A tryptophan on one helix is the most distinctive residue of this site on the HTH hxlR-type domain-containing protein from Hymenobacter. The site also offers a stretch of leucines, a phenylalanine, a glutamate and an arginine. Every structure here is predicted, and every verdict on binding is computed from those models rather than measured.

The target sequence: MARQKLTAWLDAKSNLDETCIVHQALNLLASKWLLLILLALMQRPKRNSELQKQIRGVSPKMLSQSLRQLEARGLVHRRVFAEVPPHVEYSLTPFGESVAPLLAELCEWSFAWEAQVLAKVQ

The starting design, an 88-residue minibinder: SNHMATLRRIAEAMEKFIEEIPEDMEPEREQAKEILRLARKILANPTAENIREWKEANEKYAEATDDGIIKILWAGMAMLAEGMLLSQ

Co-folded model of the target and the binder:
């Protein structure tokens, strides 16, 4: 009975069109690159190459695109150090530092929920 | 998972988030304050009525804001509320 309600709820969410706010949220939450970058920068500011190494499977193009998205949303700050050779670091803005824990809690909850569903099927 | 433990941690994180919302996002700051108030109402008294009120507020505010990250936060909290209701 509880499993049937859960399955119906999950099916309903997966069938929502792209204009539904829940569907848009699931798409963004499913974008692991944005979340993984925010989580990595919670540790300390990092260069593109450090993020590339830490986030396995992200292409250089996807990483650059994701960093641009986060910067445009005001979550990440890009800083150029005028040294020889010059380098670029990315860091969380104060706003980004306040957002990342909220996203982490929601993602952790959604992963735990999925694991509980799978455990019950076995 | 323990939905109430998650809600408690979210409420704690919301306090700092409200302080850091940029000044030009006043509607979102007011949304966040109301969402936190309703979350605390659930923590004090976890009735279906209180959870539903919180869910509906999050849905309304997610639709109202143009900020993509804020939309995701509110939509995610509405999903958590739905999970809490299904657990009853």
């Amino acid at each position: 009975m509880a499993r049937q309600k859960l399955t119906a709820w999950l099916d309903a969410k997966s069938n929502l069109d792209e204009t539904c706010i829940v569907h848009q949220a699931l798409n963004l939450l499913a974008s692991k690159w944005l979340l993984l970058i925010l989580l990595a920068l919670m540790q300390r500011p990092k260069r593109n190459s450090e993020l590339q190494k830490q986030i396995r499977g992200v292409s250089p193009k996807m990483l650059s695109q994701s960093l641009r998205q986060l910067e445009a949303r005001g979550l990440v700050h890009r800083r150029v150090f005028a040294e020889v050779p010059p380098h670029v670091e990315y860091s969380l803005t104060p706003f980004g530092e306040s957002v990342a824990p909220l996203l982490a809690e929601l993602c952790e909850w959604s992963f735990a929920w999925e694991a509980q569903v799978l455990a019950k099927v076995q | 998972s323990n939905h109430m433990a998650t809600l408690r941690r979210i409420a704690e994180a919301m306090e700092k988030f409200i302080e850091e919302i940029p000044e030009d996002m006043e509607p979102e700051r007011e949304q966040a304050k109301e969402i936190l108030r309703l979350a605390r109402k659930i923590l004090a008294n976890p009735t279906a009525e209180n959870i539903r009120e919180w869910k509906e507020a999050n849905e309304k505010y997610a639709e109202a804001t143009d900020d993509g990250i804020i939309k995701i936060l509110w939509a995610g909290m509405a999903m958590l509320a739905e999970g809490m209701l299904l657990s009853q």

The binder meets the target mainly through its first and fourth helices. The first runs along target residues from Pro94 to Trp113, while the fourth presents a row of mostly nonpolar side chains. Each mutant is made from the best design so far and compared with it.

What does Ile10Arg do in the binder's first helix? The mutant is predicted to bind far more weakly. Ile10 rests against the target's Glu105 and Leu106, whereas with arginine the binder has no reliable placement. A salt bridge to Glu105 might look possible, but putting a long, charged side chain against leucine probably costs more than it returns.

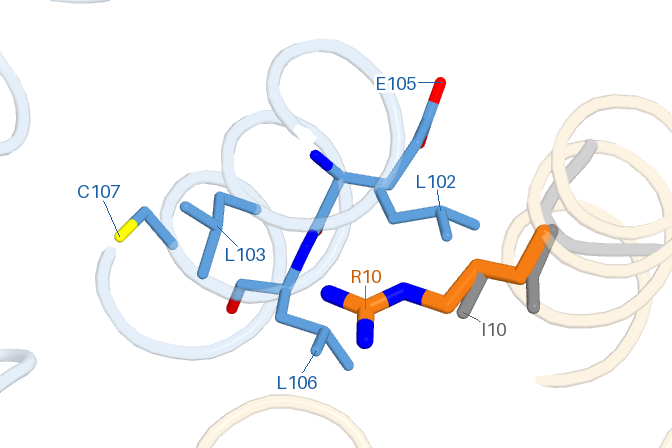
Ile10Arg, with the old side chain in gray, the new one in orange and target residues, including Glu105 and Leu106, in blue. Throughout, dashed lines are the polar contacts of just the one model drawn; some don't hold up in repeat predictions, and the text doesn't count them.

How does Thr6Tyr, one turn earlier, fare? It is predicted to destabilize the complex greatly. Thr6 only grazes the target's Glu105 and Trp109, and the mutant finds no settled binding mode. Light contact need not mean there is room for an aromatic ring.

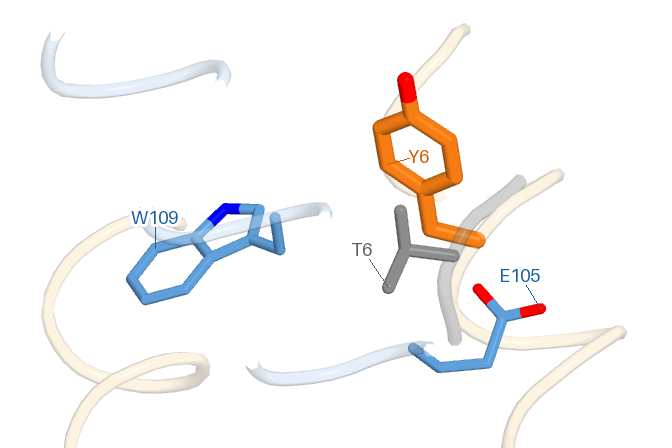
Thr6Tyr beside the target's Glu105 and Trp109.

What about Gly83Ala in the fourth helix? This mutant is predicted to bind more tightly and becomes the best design so far. Glycine hardly reaches the target's Trp109, but alanine's methyl group lies against it, and alanine generally favors a helix as well. Both effects may contribute. Elsewhere, binder Glu20 and Ile21 gain contact with target Phe95, while binder Lys71 and Leu86 lose the target's Ile21 and Trp9, respectively.

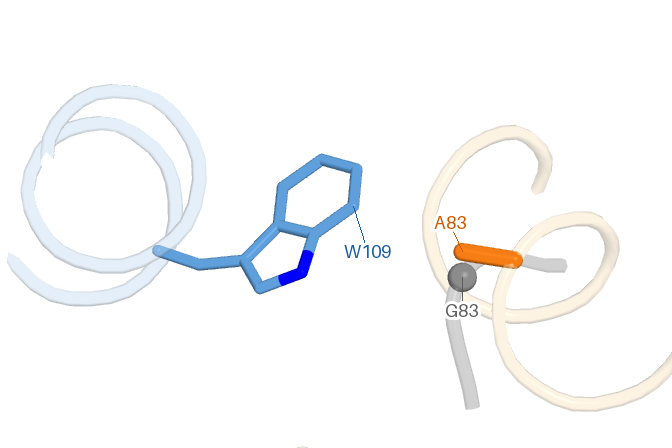
Gly83Ala next to the target's Trp109.

With Ala83 carried forward, what follows from Ile72Val? Much weaker binding is predicted. Ile72, in the fourth helix, nestles against the target's Leu26 and Leu29, and with valine the docking becomes uncertain. Valine is just one carbon smaller, so reach seems to matter here as well as nonpolar character.

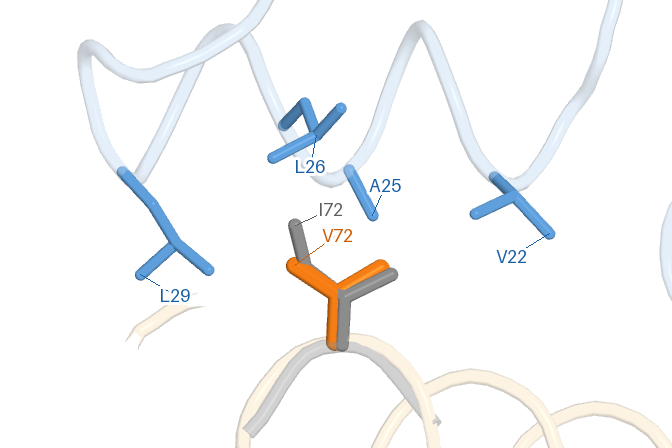
Ile72Val with target residues Val22, Ala25, Leu26 and Leu29.

What is the effect of Glu20Ser, late in the first helix? The complex is predicted to be far less stable. Glu20 lies across the target's Pro94, Phe95 and Ser98, whereas serine merely brushes a different patch, target Ala72, Arg73 and Gly74. This suggests that glutamate's length helps seat the helix.

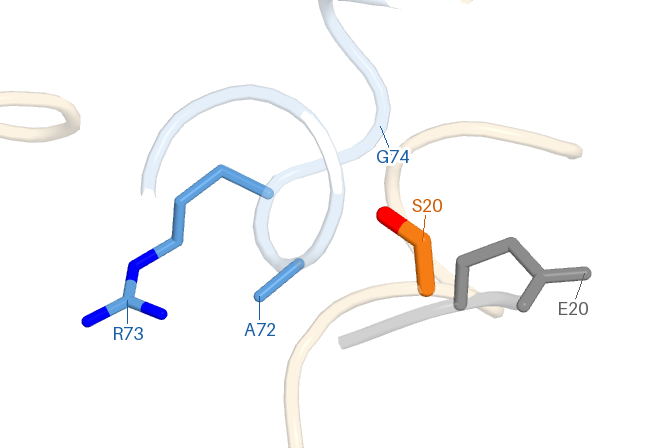
Glu20Ser near the target's Ala72, Arg73 and Gly74.

How does the binder respond to Leu73Lys in its fourth helix? It is predicted to bind much more weakly. Leu73 fits against the target's Leu102 and Leu103, and no dependable arrangement emerges with lysine. Burying a charge among leucines is a likely penalty.

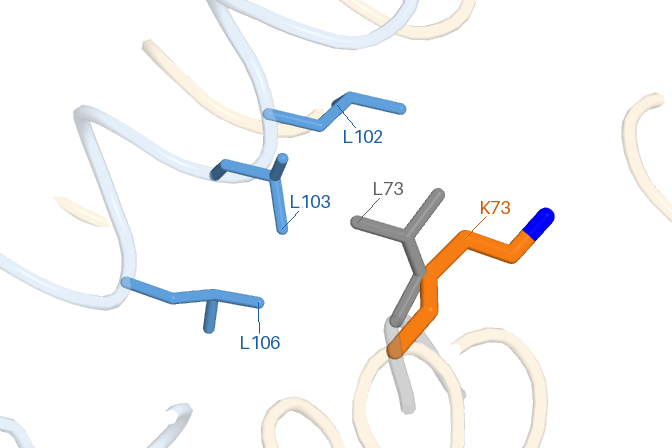
Leu73Lys facing target Leu102, Leu103 and Leu106.

What happens when Glu20Arg and Ile69Lys come together? The pair is predicted to destabilize the complex severely. Glu20 contacts target Pro94, Phe95 and Ser98, and Ile69, early in the fourth helix, sits among target Leu34, Leu38 and Leu75. The mutant cannot be placed with confidence. Lysine looks ill suited to those leucines, but neither change is tested alone.

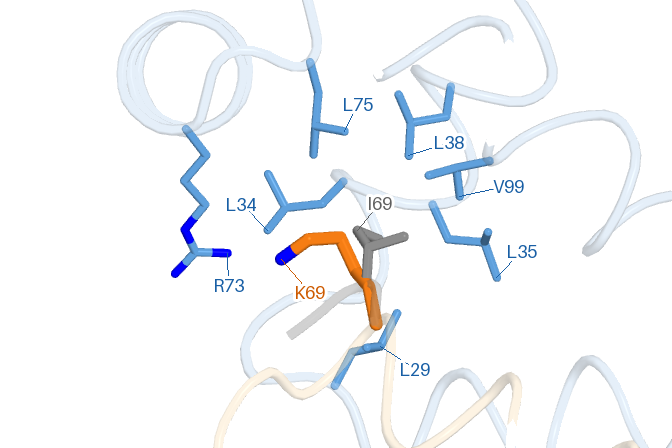
Ile69Lys among target residues including Leu34, Leu38, Arg73 and Leu75.

And Leu73Thr? Predicted binding is far weaker. The packing against target Leu102 and Leu103 gives way to an ill-defined complex. Threonine is uncharged, so charge cannot be the whole explanation at this position; the loss of leucine's nonpolar surface would account for both mutants.

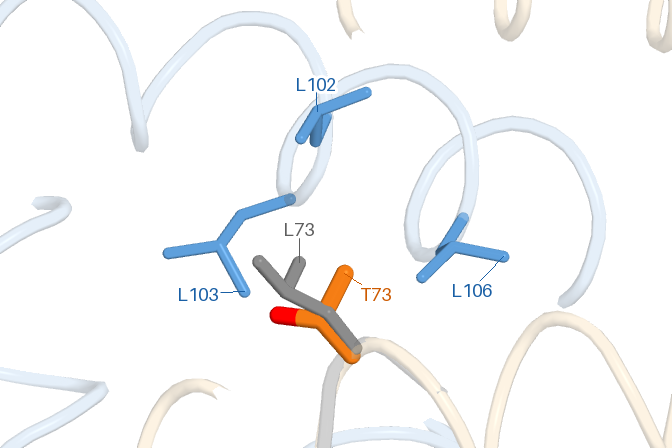
Leu73Thr with the target's Leu102, Leu103 and Leu106.

Where does Ala83Gln lead? It is predicted to destabilize the complex sharply, so alanine stays. Glutamine keeps the contact with target Trp109 and adds Trp113, but the binder shifts: its Ile21 leaves target Phe95, and its Ile72 leaves target Leu29. Position 83 appears to suit a methyl group, with a longer side chain levering other contacts apart.

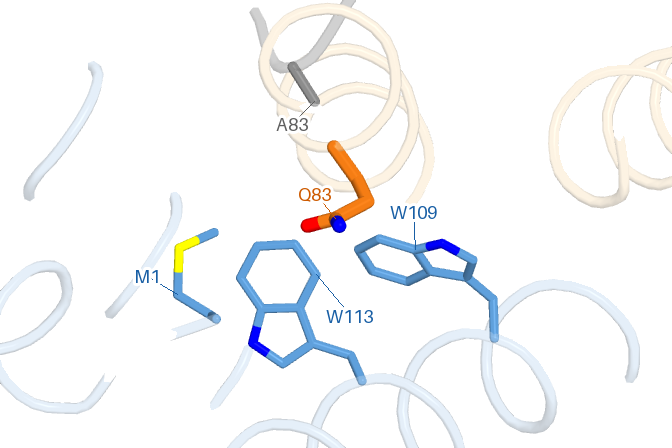
Ala83Gln beside the target's Trp109 and Trp113.

What comes of Ile70Thr in the fourth helix? This mutant is expected to bind far more weakly. Ile70 makes only glancing contact with target Phe95, yet threonine leaves the binder's position unresolved. That small contact does not explain so large an effect.

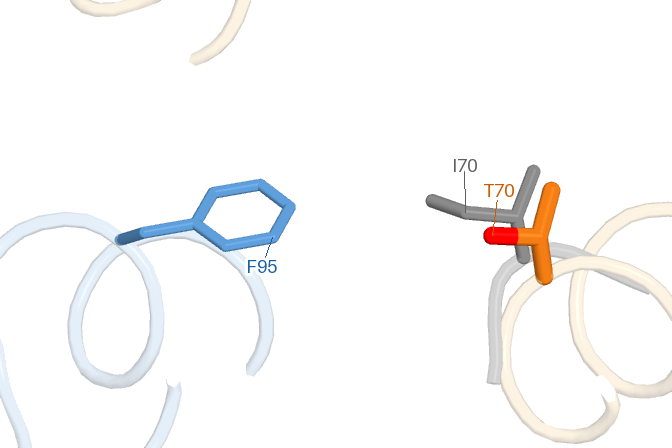
Ile70Thr near target Phe95.

How does Thr6Tyr behave now that Ala83 is present? Again, a large loss of stability is predicted for the complex. Thr6 now rests on the target's Trp109, and tyrosine once more yields no trustworthy docking. Crowding beside the tryptophan would fit both results.

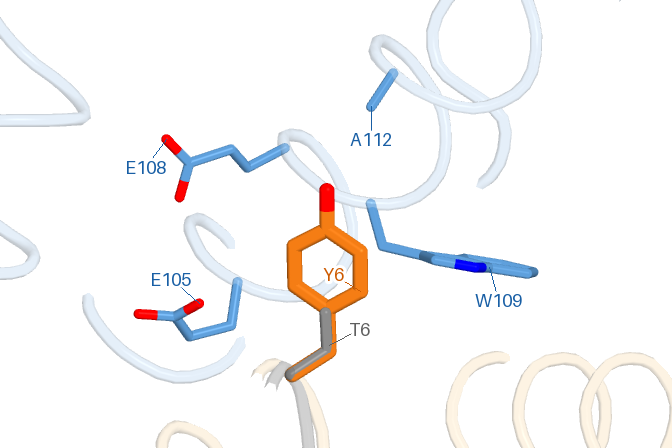
Thr6Tyr with target Glu105, Glu108, Trp109 and Ala112.

What does Pro22Ala do in the loop after the first helix? The binder is predicted to hold on much more weakly. Proline's ring leans on target Phe95, and with alanine no clear binding mode remains. Proline may supply both a packing surface and a stiff backbone that positions it.

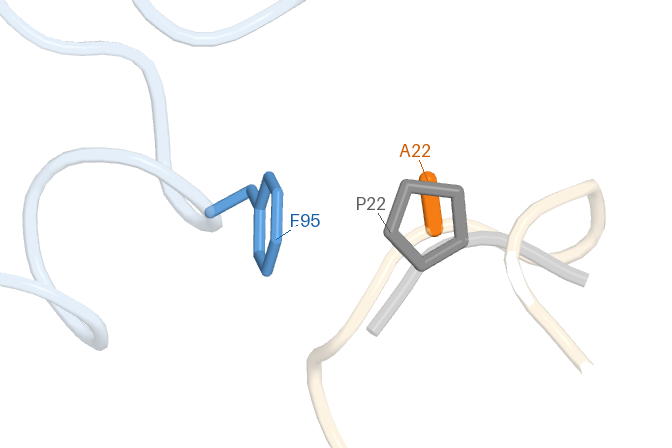
Pro22Ala next to the target's Phe95.

What about Arg9Glu in the first helix with Lys71Asp in the fourth? Together they are predicted to destabilize the complex greatly. Arg9 packs against target Glu105 and forms a salt bridge with it, while Lys71 has no consistent target partner. The mutant's placement is uncertain. Repulsion between binder Glu9 and target Glu105 is plausible, although the two charge reversals cannot be separated.

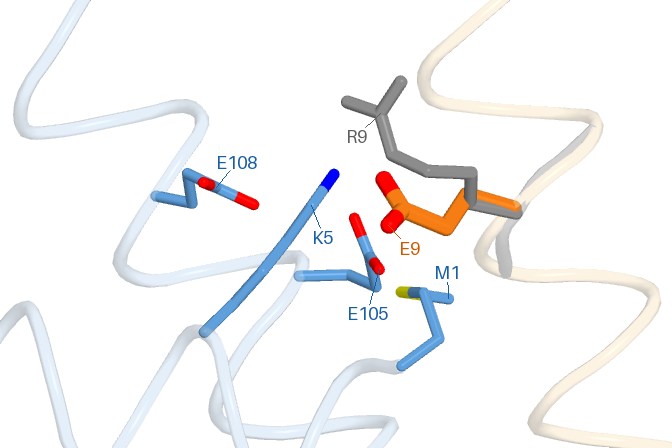
Arg9Glu with target residues including Glu105 and Glu108.

How do Lys16Asp and Met77Val fare as a pair? Far weaker binding is the prediction. Lys16, in the first helix, skims target Ser98, and Met77, in the fourth, lightly touches target Leu102 and Leu106. The mutant has no well-defined position, which such faint contacts hardly explain. Both new residues are poorer helix formers, and either could contribute.

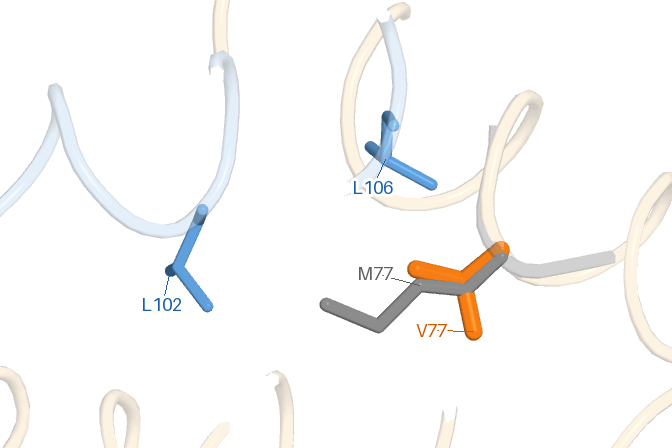
Met77Val near the target's Leu102 and Leu106.

What is the result of Leu73Ser? It is predicted to leave the complex much less stable. Small, polar serine is unlikely to cover target Leu102 and Leu103 as leucine does, and no reliable fit appears. Lysine, threonine and serine all point to a need for nonpolar bulk here.

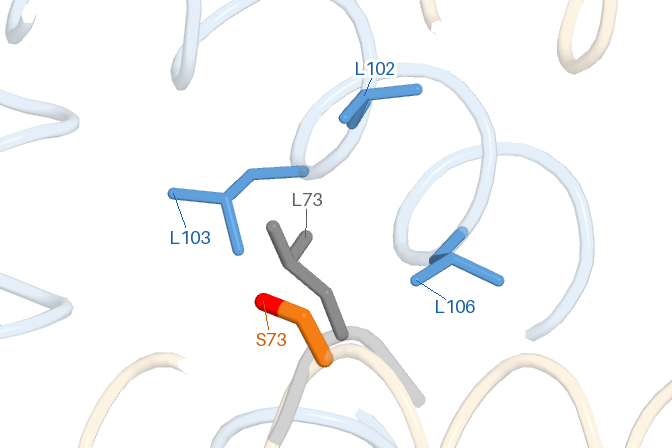
Leu73Ser opposite target Leu102, Leu103 and Leu106.

What does Phe17His bring to the first helix? The mutant is predicted to bind far more weakly. Phe17 spans the target's Phe95, Ser98, Val99 and Leu102, whereas histidine leaves the docking in doubt. Its ring is aromatic too, but probably too small and polar for this mostly oily patch.

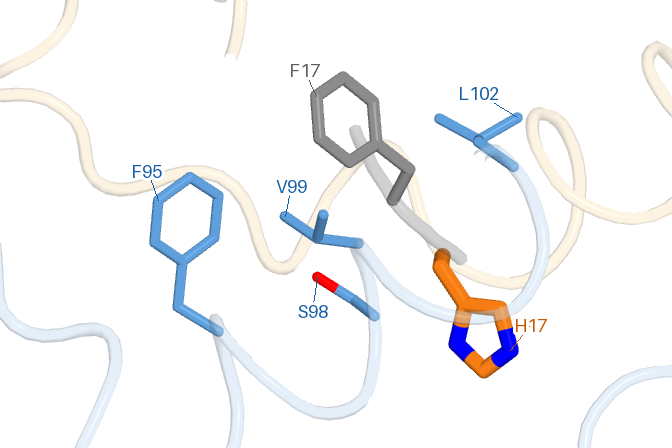
Phe17His among the target's Phe95, Ser98, Val99 and Leu102.

And if Phe17Ala is combined with Ile69Ala? Strong destabilization of the complex is predicted. The changes remove the ring that meets target Phe95 and Leu102, along with most of the side chain that meets target Leu34, Leu38 and Leu75. No convincing arrangement remains. Lost nonpolar packing is the likely cause, though each change's share is unknown.

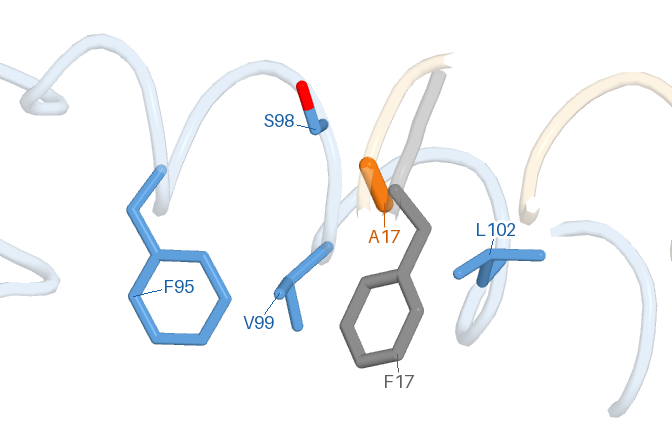
Phe17Ala with target Phe95, Ser98, Val99 and Leu102.

What happens with Ala13Lys in the first helix and Gly68Asp at the start of the fourth? This mutant is predicted to bind far more tightly, and both changes are kept. Ala13 touches only target Leu102, while lysine stretches along target Pro101, Leu102 and Glu105 and forms a salt bridge with that glutamate. Gly68 scarcely meets target Leu29, while aspartate makes a hydrogen bond to target Ser31 and a salt bridge with target Arg73. Binder Ile10 also gains contact with target Leu102. Matching charges around the nonpolar patch probably helps, but neither change can take the credit alone.

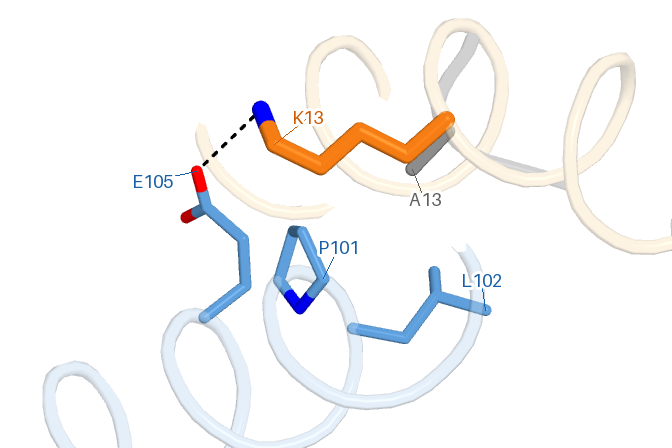
Ala13Lys beside the target's Pro101, Leu102 and Glu105.

The best design overall carries Ala13Lys, Gly68Asp and Gly83Ala. It is predicted to bind far more tightly than the starting design, and its interface is modelled with confidence.

Its sequence: SNHMATLRRIAEKMEKFIEEIPEDMEPEREQAKEILRLARKILANPTAENIREWKEANEKYAEATDDDIIKILWAGMAMLAEAMLLSQ

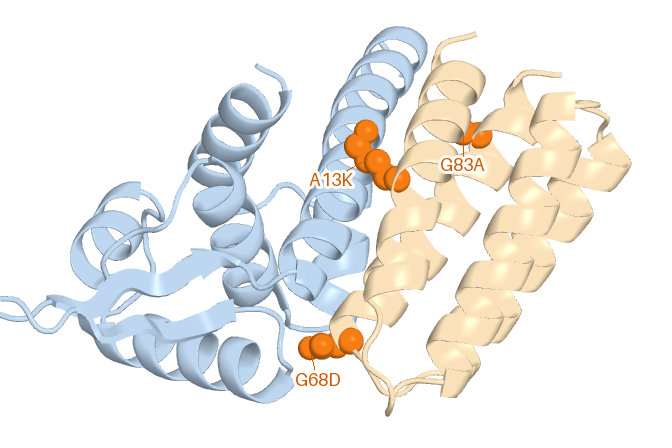
The whole final complex, with the target in pale blue, the binder in pale orange and the side chains from Ala13Lys, Gly68Asp and Gly83Ala as orange spheres.

Against this target, the predictions favor a nonpolar center: binder Ile10, Phe17 and Leu73 covering the target's Phe95, Val99, Leu102, Leu103 and Leu106. At one end, they favor keeping the binder's long Glu20 and rigid Pro22 by target Pro94 and Phe95. At the other, they favor compact side chains at binder positions 6 and 83, threonine and alanine, against target Trp109. Around this center, the favored design pairs binder Arg9 and Lys13 with target Glu105, pairs binder Asp67 and Asp68 with target Arg73, and rests binder Ile69 on target Leu34, although none of these is tested singly.

The predictions argue against polar or charged replacements in the center, tyrosine at binder position 6 and glutamine at 83. They also favor leaving the binder's Ile70 and Ile72 alone, even though neither is among the final design's steady contacts with the target.